Scientist: The target is a DUF4313 domain-containing protein from Mammaliicoccus sciuri: MLKVKFMNNEFELVKAKYNNGRLAILLAEEMDGMKMIAESISVNIPEARFFREMSGEDCENDCFVDHVDGFEYDEVIEWLLENDLIEPLKHFQAFGFAKSGFNNYIAVRFKEDKLKLMEDY

The starting design is a 65-residue minibinder: LRETRFYRARARYFERHPERAPLWEAYKRVRDKIAAGEPLTDADRQTLAEVMEVNRELIASGDYR

Backbone model:
């Protein structure tokens, strides 16, 4: 179980998979011992590839970060970095870039040791 | 009770699946009980478990976006 504080609220981070096999990362809240999904940190953009996927690398720990209502996109990225959840983004070098609708997205790589602490949803 | 992104996604799901309206109504009653601090029955917990399966469907399809 990986408990976090996201924007002044306590949540549990959980992991799952989209239908295309890509990593999903979500925030759950507890209802009588049951985990109800409240928000998603990740977004599935099937038409976009991860940068290292193009060179044939395994990108199982990569996902695009969603826009979260009420928060700046950089605030979500900073929160991920501050909580040591993702690999560093050296020189603004993300793990992917996507444009979907009117929004831009970056991909991040979640740390393996943190993913192992997350329960499967 | 807070209307999270997934509360809205579940509401849209049940609008598209009116045959499952009893589950949606049961879920809303369970949320009211939790907000009121009332103890949950085994049937209430079964309702939450069934809604957790709806969450899994929404995640897999991305139909919460």
């Amino acid at each position: 179980m990986l408990k976090v504080k996201f924007m002044n609220n306590e949540f549990e981070l959980v992991k799952a998979k989209y239908n295309n096999g890509r990593l999903a990362i979500l925030l759950a809240e507890e209802m009588d011992g049951m985990k109800m999904i409240a928000e998603s940190i990740s977004v599935n953009i099937p038409e976009a590839r991860f940068f290292r996927e193009m060179s044939g690398e395994d990108c199982e720990n990569d996902c695009f970060v969603d826009h979260v209502d009420g928060f700046e996109y950089d605030e979500v990225i900073e929160w991920l970095l501050e909580n040591d959840l993702i690999e560093p983004l050296k020189h603004f070098q993300a793990f992917g870039f996507a444009k979907s609708g009117f929004n831009n997205y970056i991909a991040v790589r979640f740390k393996e040791d943190k993913l192992k602490l997350m329960e499967d949803y | 009770l807070r209307e999270t992104r997934f509360y809205r996604a579940r509401a849209r799901y049940f609008e598209r699946h009116p045959e499952r309206a009893p589950l949606w109504e049961a879920y809303k009653r369970v949320r009211d009980k939790i907000a009121a601090g009332e103890p949950l029955t085994d049937a209430d917990r079964q309702t939450l478990a069934e809604v957790m399966e709806v969450n899994r469907e929404l995640i897999a399809s991305g139909d919460y976006r």

Where do they meet?

Colleague: The binder lies along the target's strand from M34 to S40, also reaching nearby loops. All structures and binding outcomes here are computed, not measured.

Scientist: Binder R10 hydrogen-bonds to target I37's backbone, and V51, in helix 3, rests against target M36. Is R10Y/V51I a help, a hindrance, or neither?

Colleague: A predicted help, and it becomes the current lead. Y10 only grazes target M36 and I37, while I51 still meets M36. More nonpolar surface may suit that patch, but neither mutation can take sole credit.

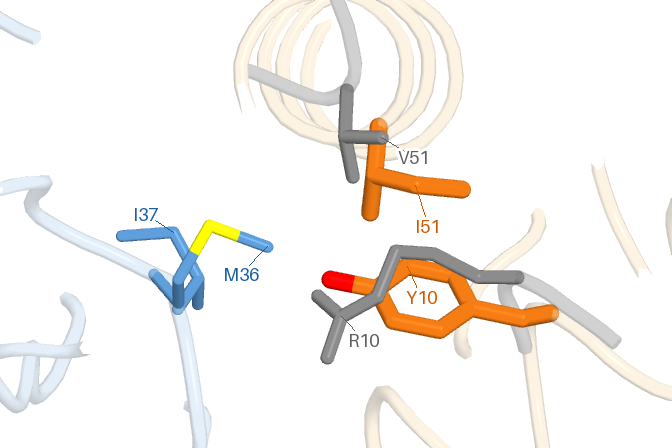
R10Y/V51I near target M36 and I37, with old side chains gray, new ones orange and target residues blue. In every panel, a dashed line is a polar contact in that particular model; the description keeps to bonds found in a majority of the models.

Scientist: The binder's terminal R65 touches target V43 and hydrogen-bonds to S100 and Y105. What is expected from R65Q?

Colleague: Likely comparable to the current lead, which stays. Q65 contacts target V43 and N44 and bonds to N44's backbone, perhaps offsetting the lost bonds.

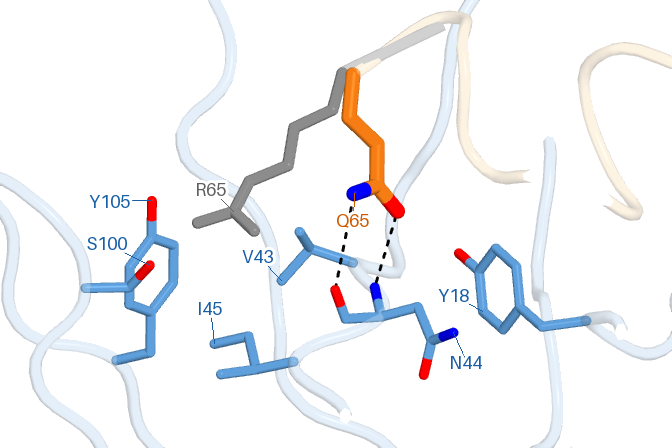
R65Q near target V43, N44, S100 and Y105.

Scientist: R8, in helix 1, forms a salt bridge with target D69. Would R8E make a stronger or weaker binder?

Colleague: Weaker, by prediction. E8 has no stable partner, and binder F6 loses its backbone bond to target A38. Charge repulsion probably replaces the attraction.

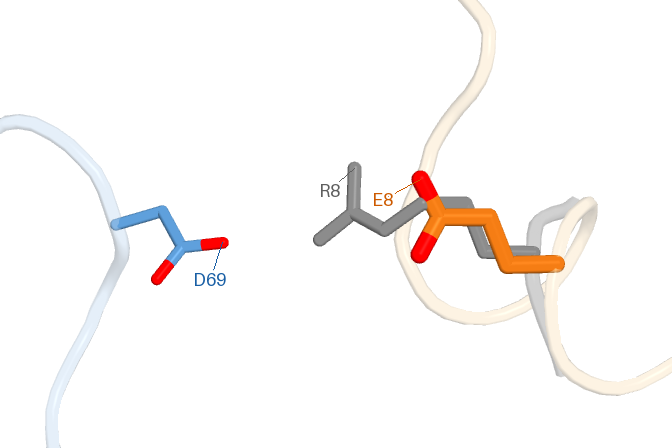
R8E beside target D69.

Scientist: In helix 3, M52 touches target M34, and I59 sits against target L26 and Y121. Your verdict on M52W/I59N?

Colleague: A large predicted hindrance. The binder cannot be placed reliably, so there are no contacts to interpret. Tryptophan's bulk or asparagine's polarity could be responsible.

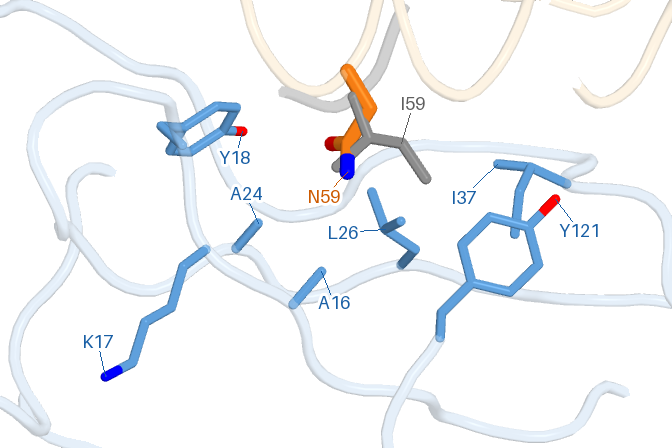
I59N near target A24, L26, I37 and Y121.

Scientist: What should I expect from M52Q alone, changing that neighbour of target M34?

Colleague: Likely improved, making it the current lead. Q52 lies against target M34 and M36 and hydrogen-bonds to K35's backbone. Glutamine seems to preserve methionine's reach while adding an amide that suits the strand.

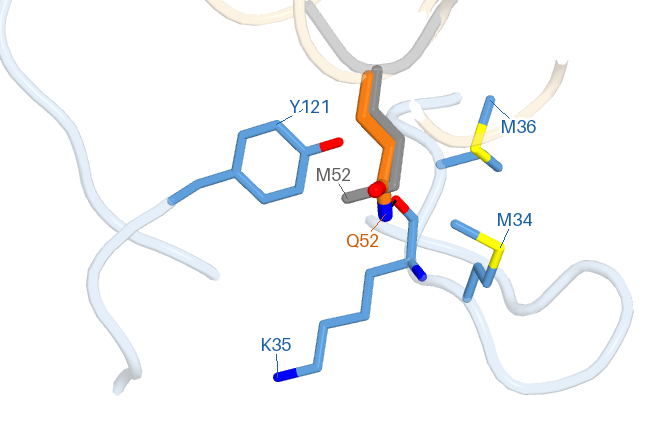
M52Q with target M34, K35 and M36.

Scientist: Y27, in helix 2, only brushes target M31 and M36. Is Y27S stronger or weaker?

Colleague: Much weaker in the model. S27 makes no lasting contact, and binder R5 loses its hold on target A38 and E39. The ring may support the binder's own helix packing.

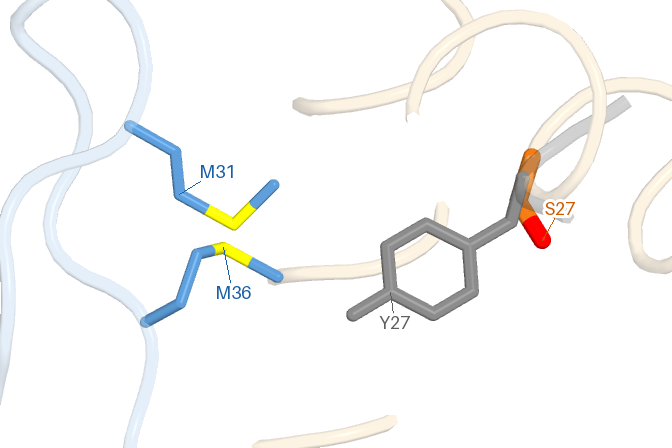
Y27S near target M31 and M36.

Scientist: Does R65G, removing the side chain that meets target V43, S100 and Y105, help or hinder?

Colleague: Neither, really, by prediction, so R65 stays. G65 has no persistent contact, suggesting that the terminal interactions contribute little.

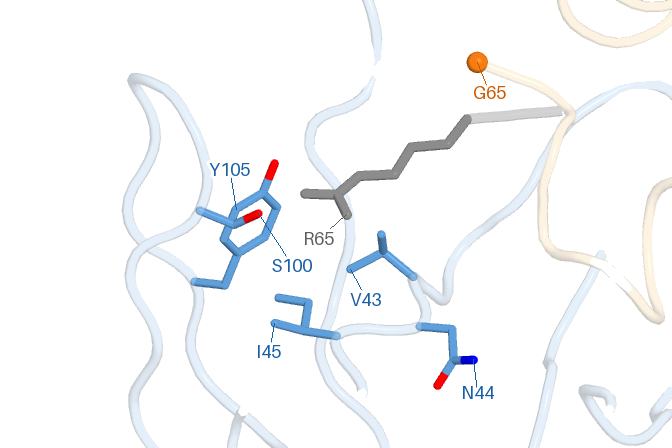
R65G with target V43, S100 and Y105.

Scientist: I59 contacts target L26 and Y121, while G62, in the binder's closing loop, skims target Y18. What is the outlook for I59L/G62E?

Colleague: Likely greatly impaired. L59 keeps those partners and E62 grazes target N19, but the binder's N-terminal contacts rearrange, and R5 loses its backbone bond to target A38. Either mutation might shift the fit.

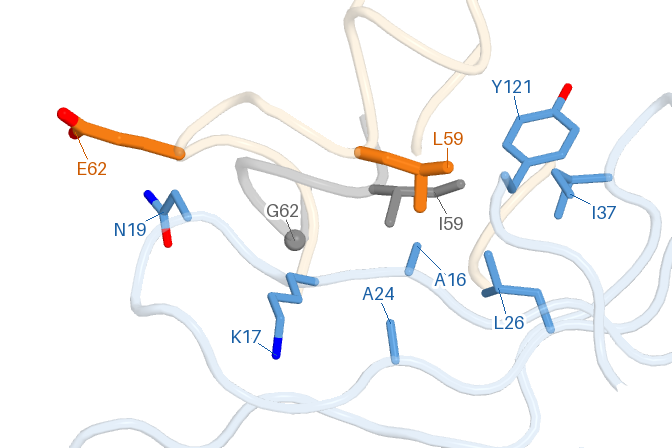
I59L/G62E near target N19, L26 and Y121.

Scientist: Binder loop residue L40 leans on target D32. Stronger or weaker with L40V?

Colleague: Neither; predicted binding is comparable, and the current lead stands. V40 still reaches D32, so a shorter nonpolar side chain appears sufficient.

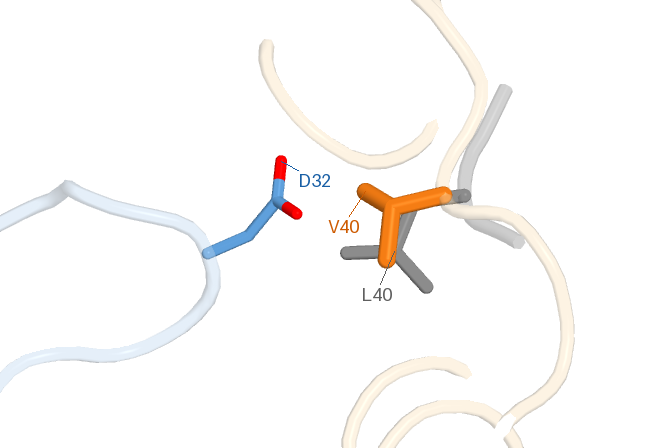
L40V beside target D32.

Scientist: I34, in helix 2, touches target M31, and L48, in helix 3, touches target M31 and M34. Your verdict on I34L/L48F?

Colleague: A major hindrance, as modelled. Both keep their partners, but binder F6 loses its packing and backbone bond with target A38. Altered shape against the methionines might displace helix 1, though this design cannot separate the mutations.

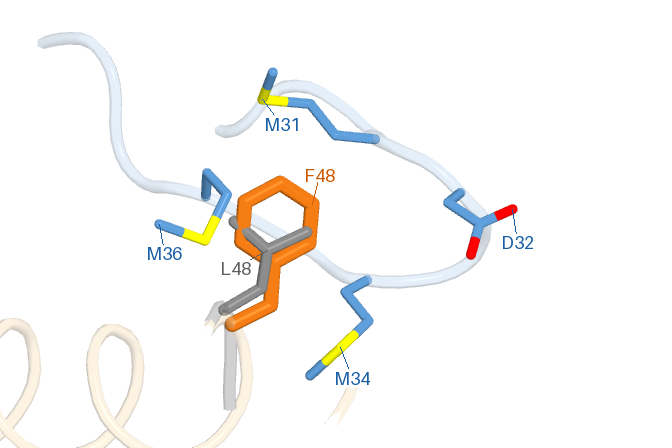
L48F among target M31, M34 and M36.

Scientist: And the expected result of G62A alone, at that light contact with target Y18?

Colleague: Likely severely impaired. A62 brushes target N19, while binder T4 and R5 lose contacts with target A38. Glycine may allow a backbone turn that other residues resist, which would also fit the design containing G62E.

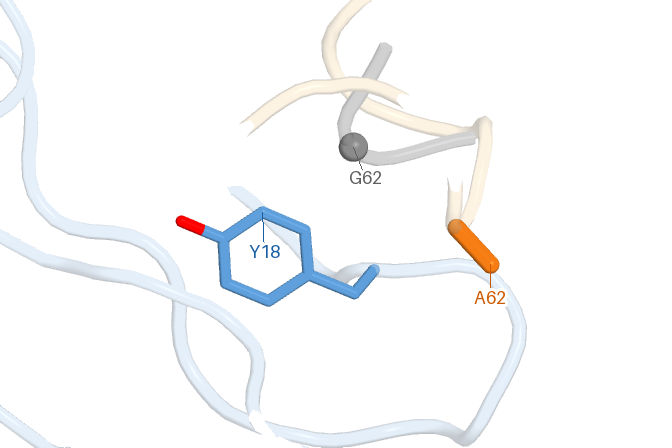
G62A beside target Y18.

Scientist: N55, in helix 3, contacts target I37 and hydrogen-bonds to Y121, and R65 meets target V43, S100 and Y105. Is N55Y/R65L stronger or weaker?

Colleague: Far weaker, by prediction. Y55 rests on target M36 and I37 without the Y121 bond, and L65 retains only target V43. Given the earlier tolerance at 65, I suspect the bulky tyrosine, though it isn't isolated.

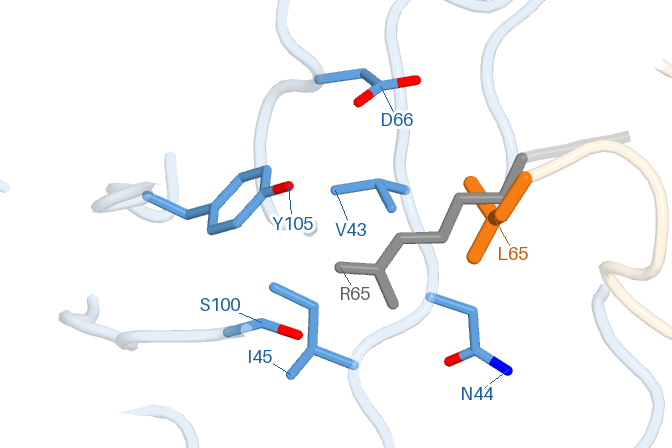
R65L near target V43, S100 and Y105.

Scientist: S61, at the end of helix 3, hardly reaches target N19. Does S61Q help or hinder?

Colleague: It is predicted to hinder. Q61 remains just as marginal, and packing against target E39 passes from binder R5 to F6. The contacts don't explain the decline.

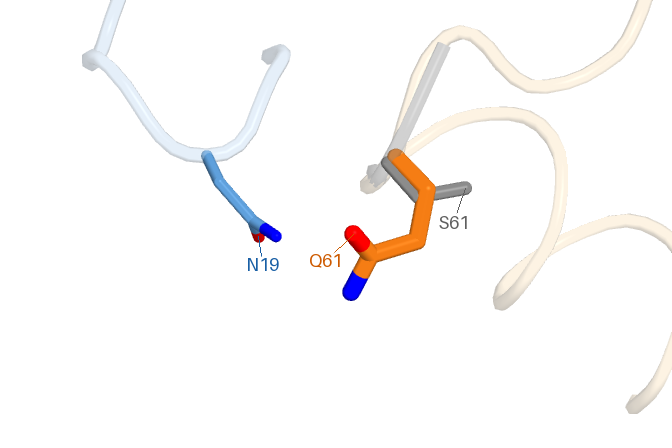
S61Q beside target N19.

Scientist: Next door, A60 hydrogen-bonds through its backbone to target N19. What is expected of A60L?

Colleague: Likely much impaired. L60 still bonds to N19, but no longer backbone to backbone, and binder R5 loses its bonds to target A38 and E39. Leucine may be too large for this close approach.

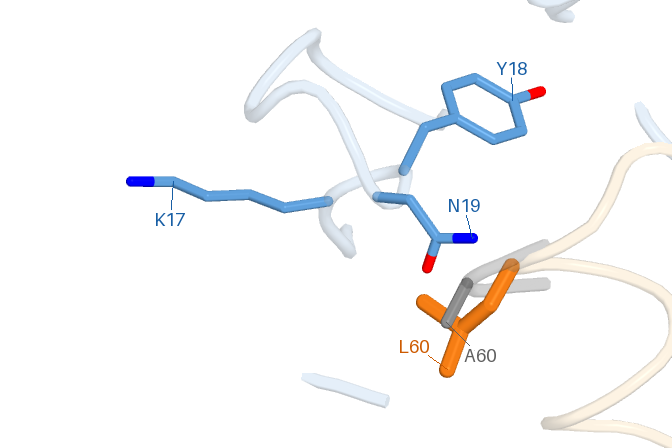
A60L with target K17, Y18 and N19.

Scientist: L48 meets target M31 and M34. Binder loop residue Y64 nestles against target Y18 and S40, hydrogen-bonding to both and to S42's backbone. Would L48Y/Y64L be stronger or weaker?

Colleague: Much weaker, as computed. Y48 adds target M36, while L64 trades the whole network for contact with target I37. Losing the tyrosine's ring and hydroxyl is plausibly costly, but an aromatic at 48 may also contribute.

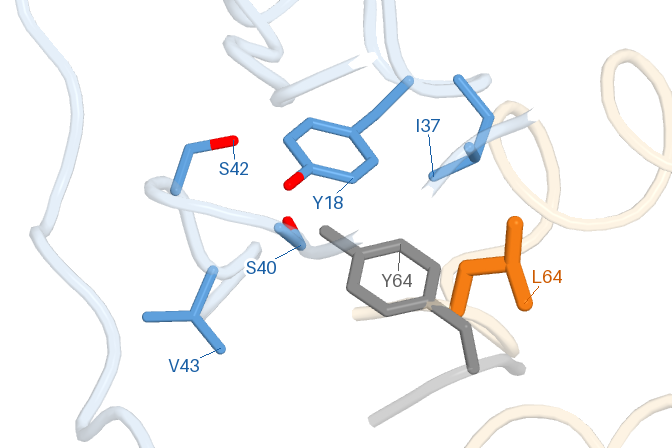
Y64L near target Y18, I37, S40 and S42.

Scientist: Back at the backbone link to target N19, is A60T a help or a hindrance?

Colleague: A predicted hindrance, though milder than leucine. T60 keeps the backbone-to-backbone bond and presses against N19. Both substitutions suggest limited room here.

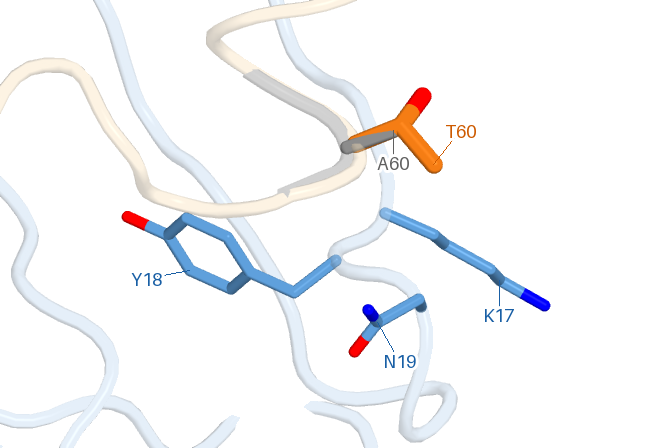
A60T with target K17, Y18 and N19.

Scientist: A49, in helix 3, grazes target M34. How should A49S compare with the current lead?

Colleague: Likely comparable, and it isn't kept. S49 grazes M34 too, so this peripheral spot seems to accept either small residue.

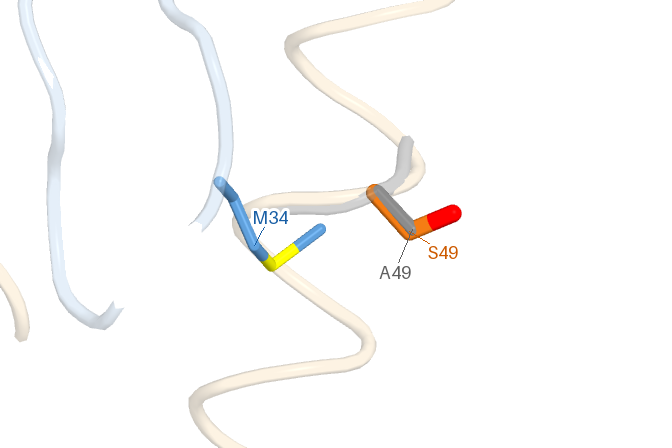
A49S beside target M34.

Scientist: Is I34L alone, at the contact with target M31, stronger or weaker?

Colleague: Neither, by prediction, so I34 stays. L34 keeps that nonpolar contact. This points to L48F, alone or in combination, as the trouble in the earlier pair.

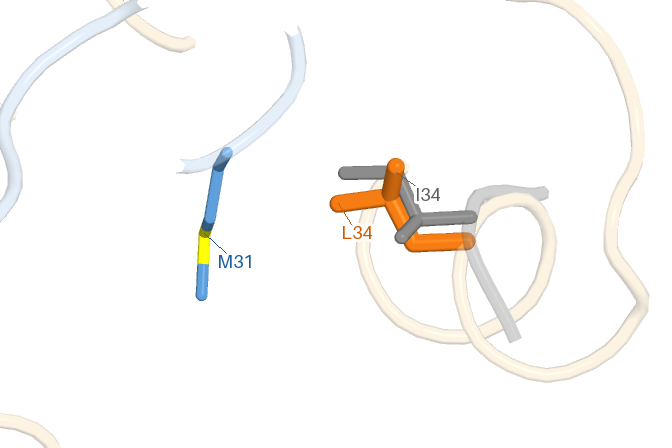
I34L beside target M31.

Scientist: What is your verdict on N55D, where asparagine touches target I37 and bonds to Y121?

Colleague: A predicted help, and it becomes the current lead. D55 keeps those interactions and adds a hydrogen bond to target I37's backbone. Aspartate preserves the size, and its carboxylate probably accepts a bond from the backbone NH more readily.

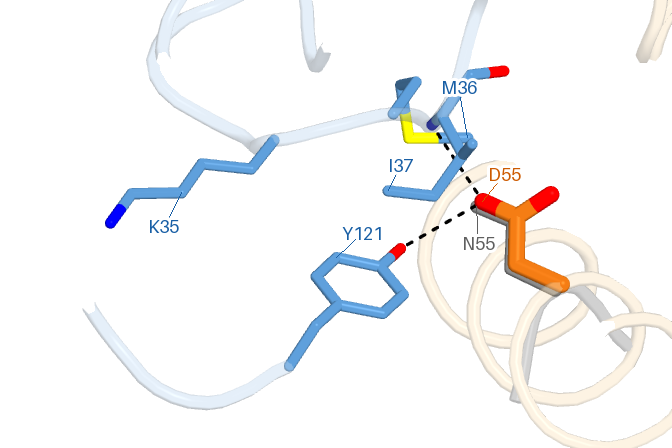
N55D near target M36, I37 and Y121.

Scientist: Which design is best overall?

Colleague: The one carrying R10Y/V51I/M52Q/N55D. It is predicted to bind far better than the start, with a confidently modelled interface: LRETRFYRAYARYFERHPERAPLWEAYKRVRDKIAAGEPLTDADRQTLAEIQEVDRELIASGDYR

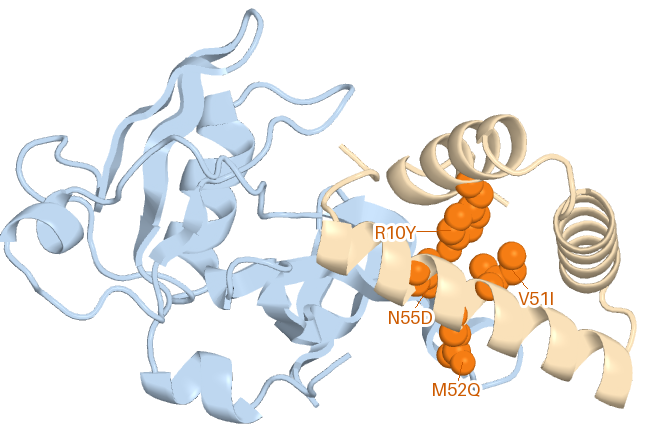
The final complex, with the target pale blue, the binder pale orange and side chains differing from the start as orange spheres.

Scientist: So what does this target want from a binder?

Colleague: The predictions favor hydrogen bonds to its strand backbone, surrounded by nonpolar packing. Binder Q52 and D55 bond to target K35 and I37, while T4, R5 and F6 engage target A38. Aliphatic side chains at binder 34, 48 and 51 cover the target's methionines, and I59 meets target L26 and Y121. Y10 and I51 are favored as a pair.

They also favor keeping a positive R8 opposite target D69, the ring of Y27, and small A60, S61 and G62 where helix 3 ends. Y64 looks worth preserving, and aromatics at 48, 52 or 55 look risky, although that evidence comes from paired mutations. Binder 34, 40 and 49 tolerate conservative changes, and 65 accepts glutamine or glycine. The clearest things to avoid are negative charge at 8, shrinking 27 to serine, and extra bulk from 60 to 62.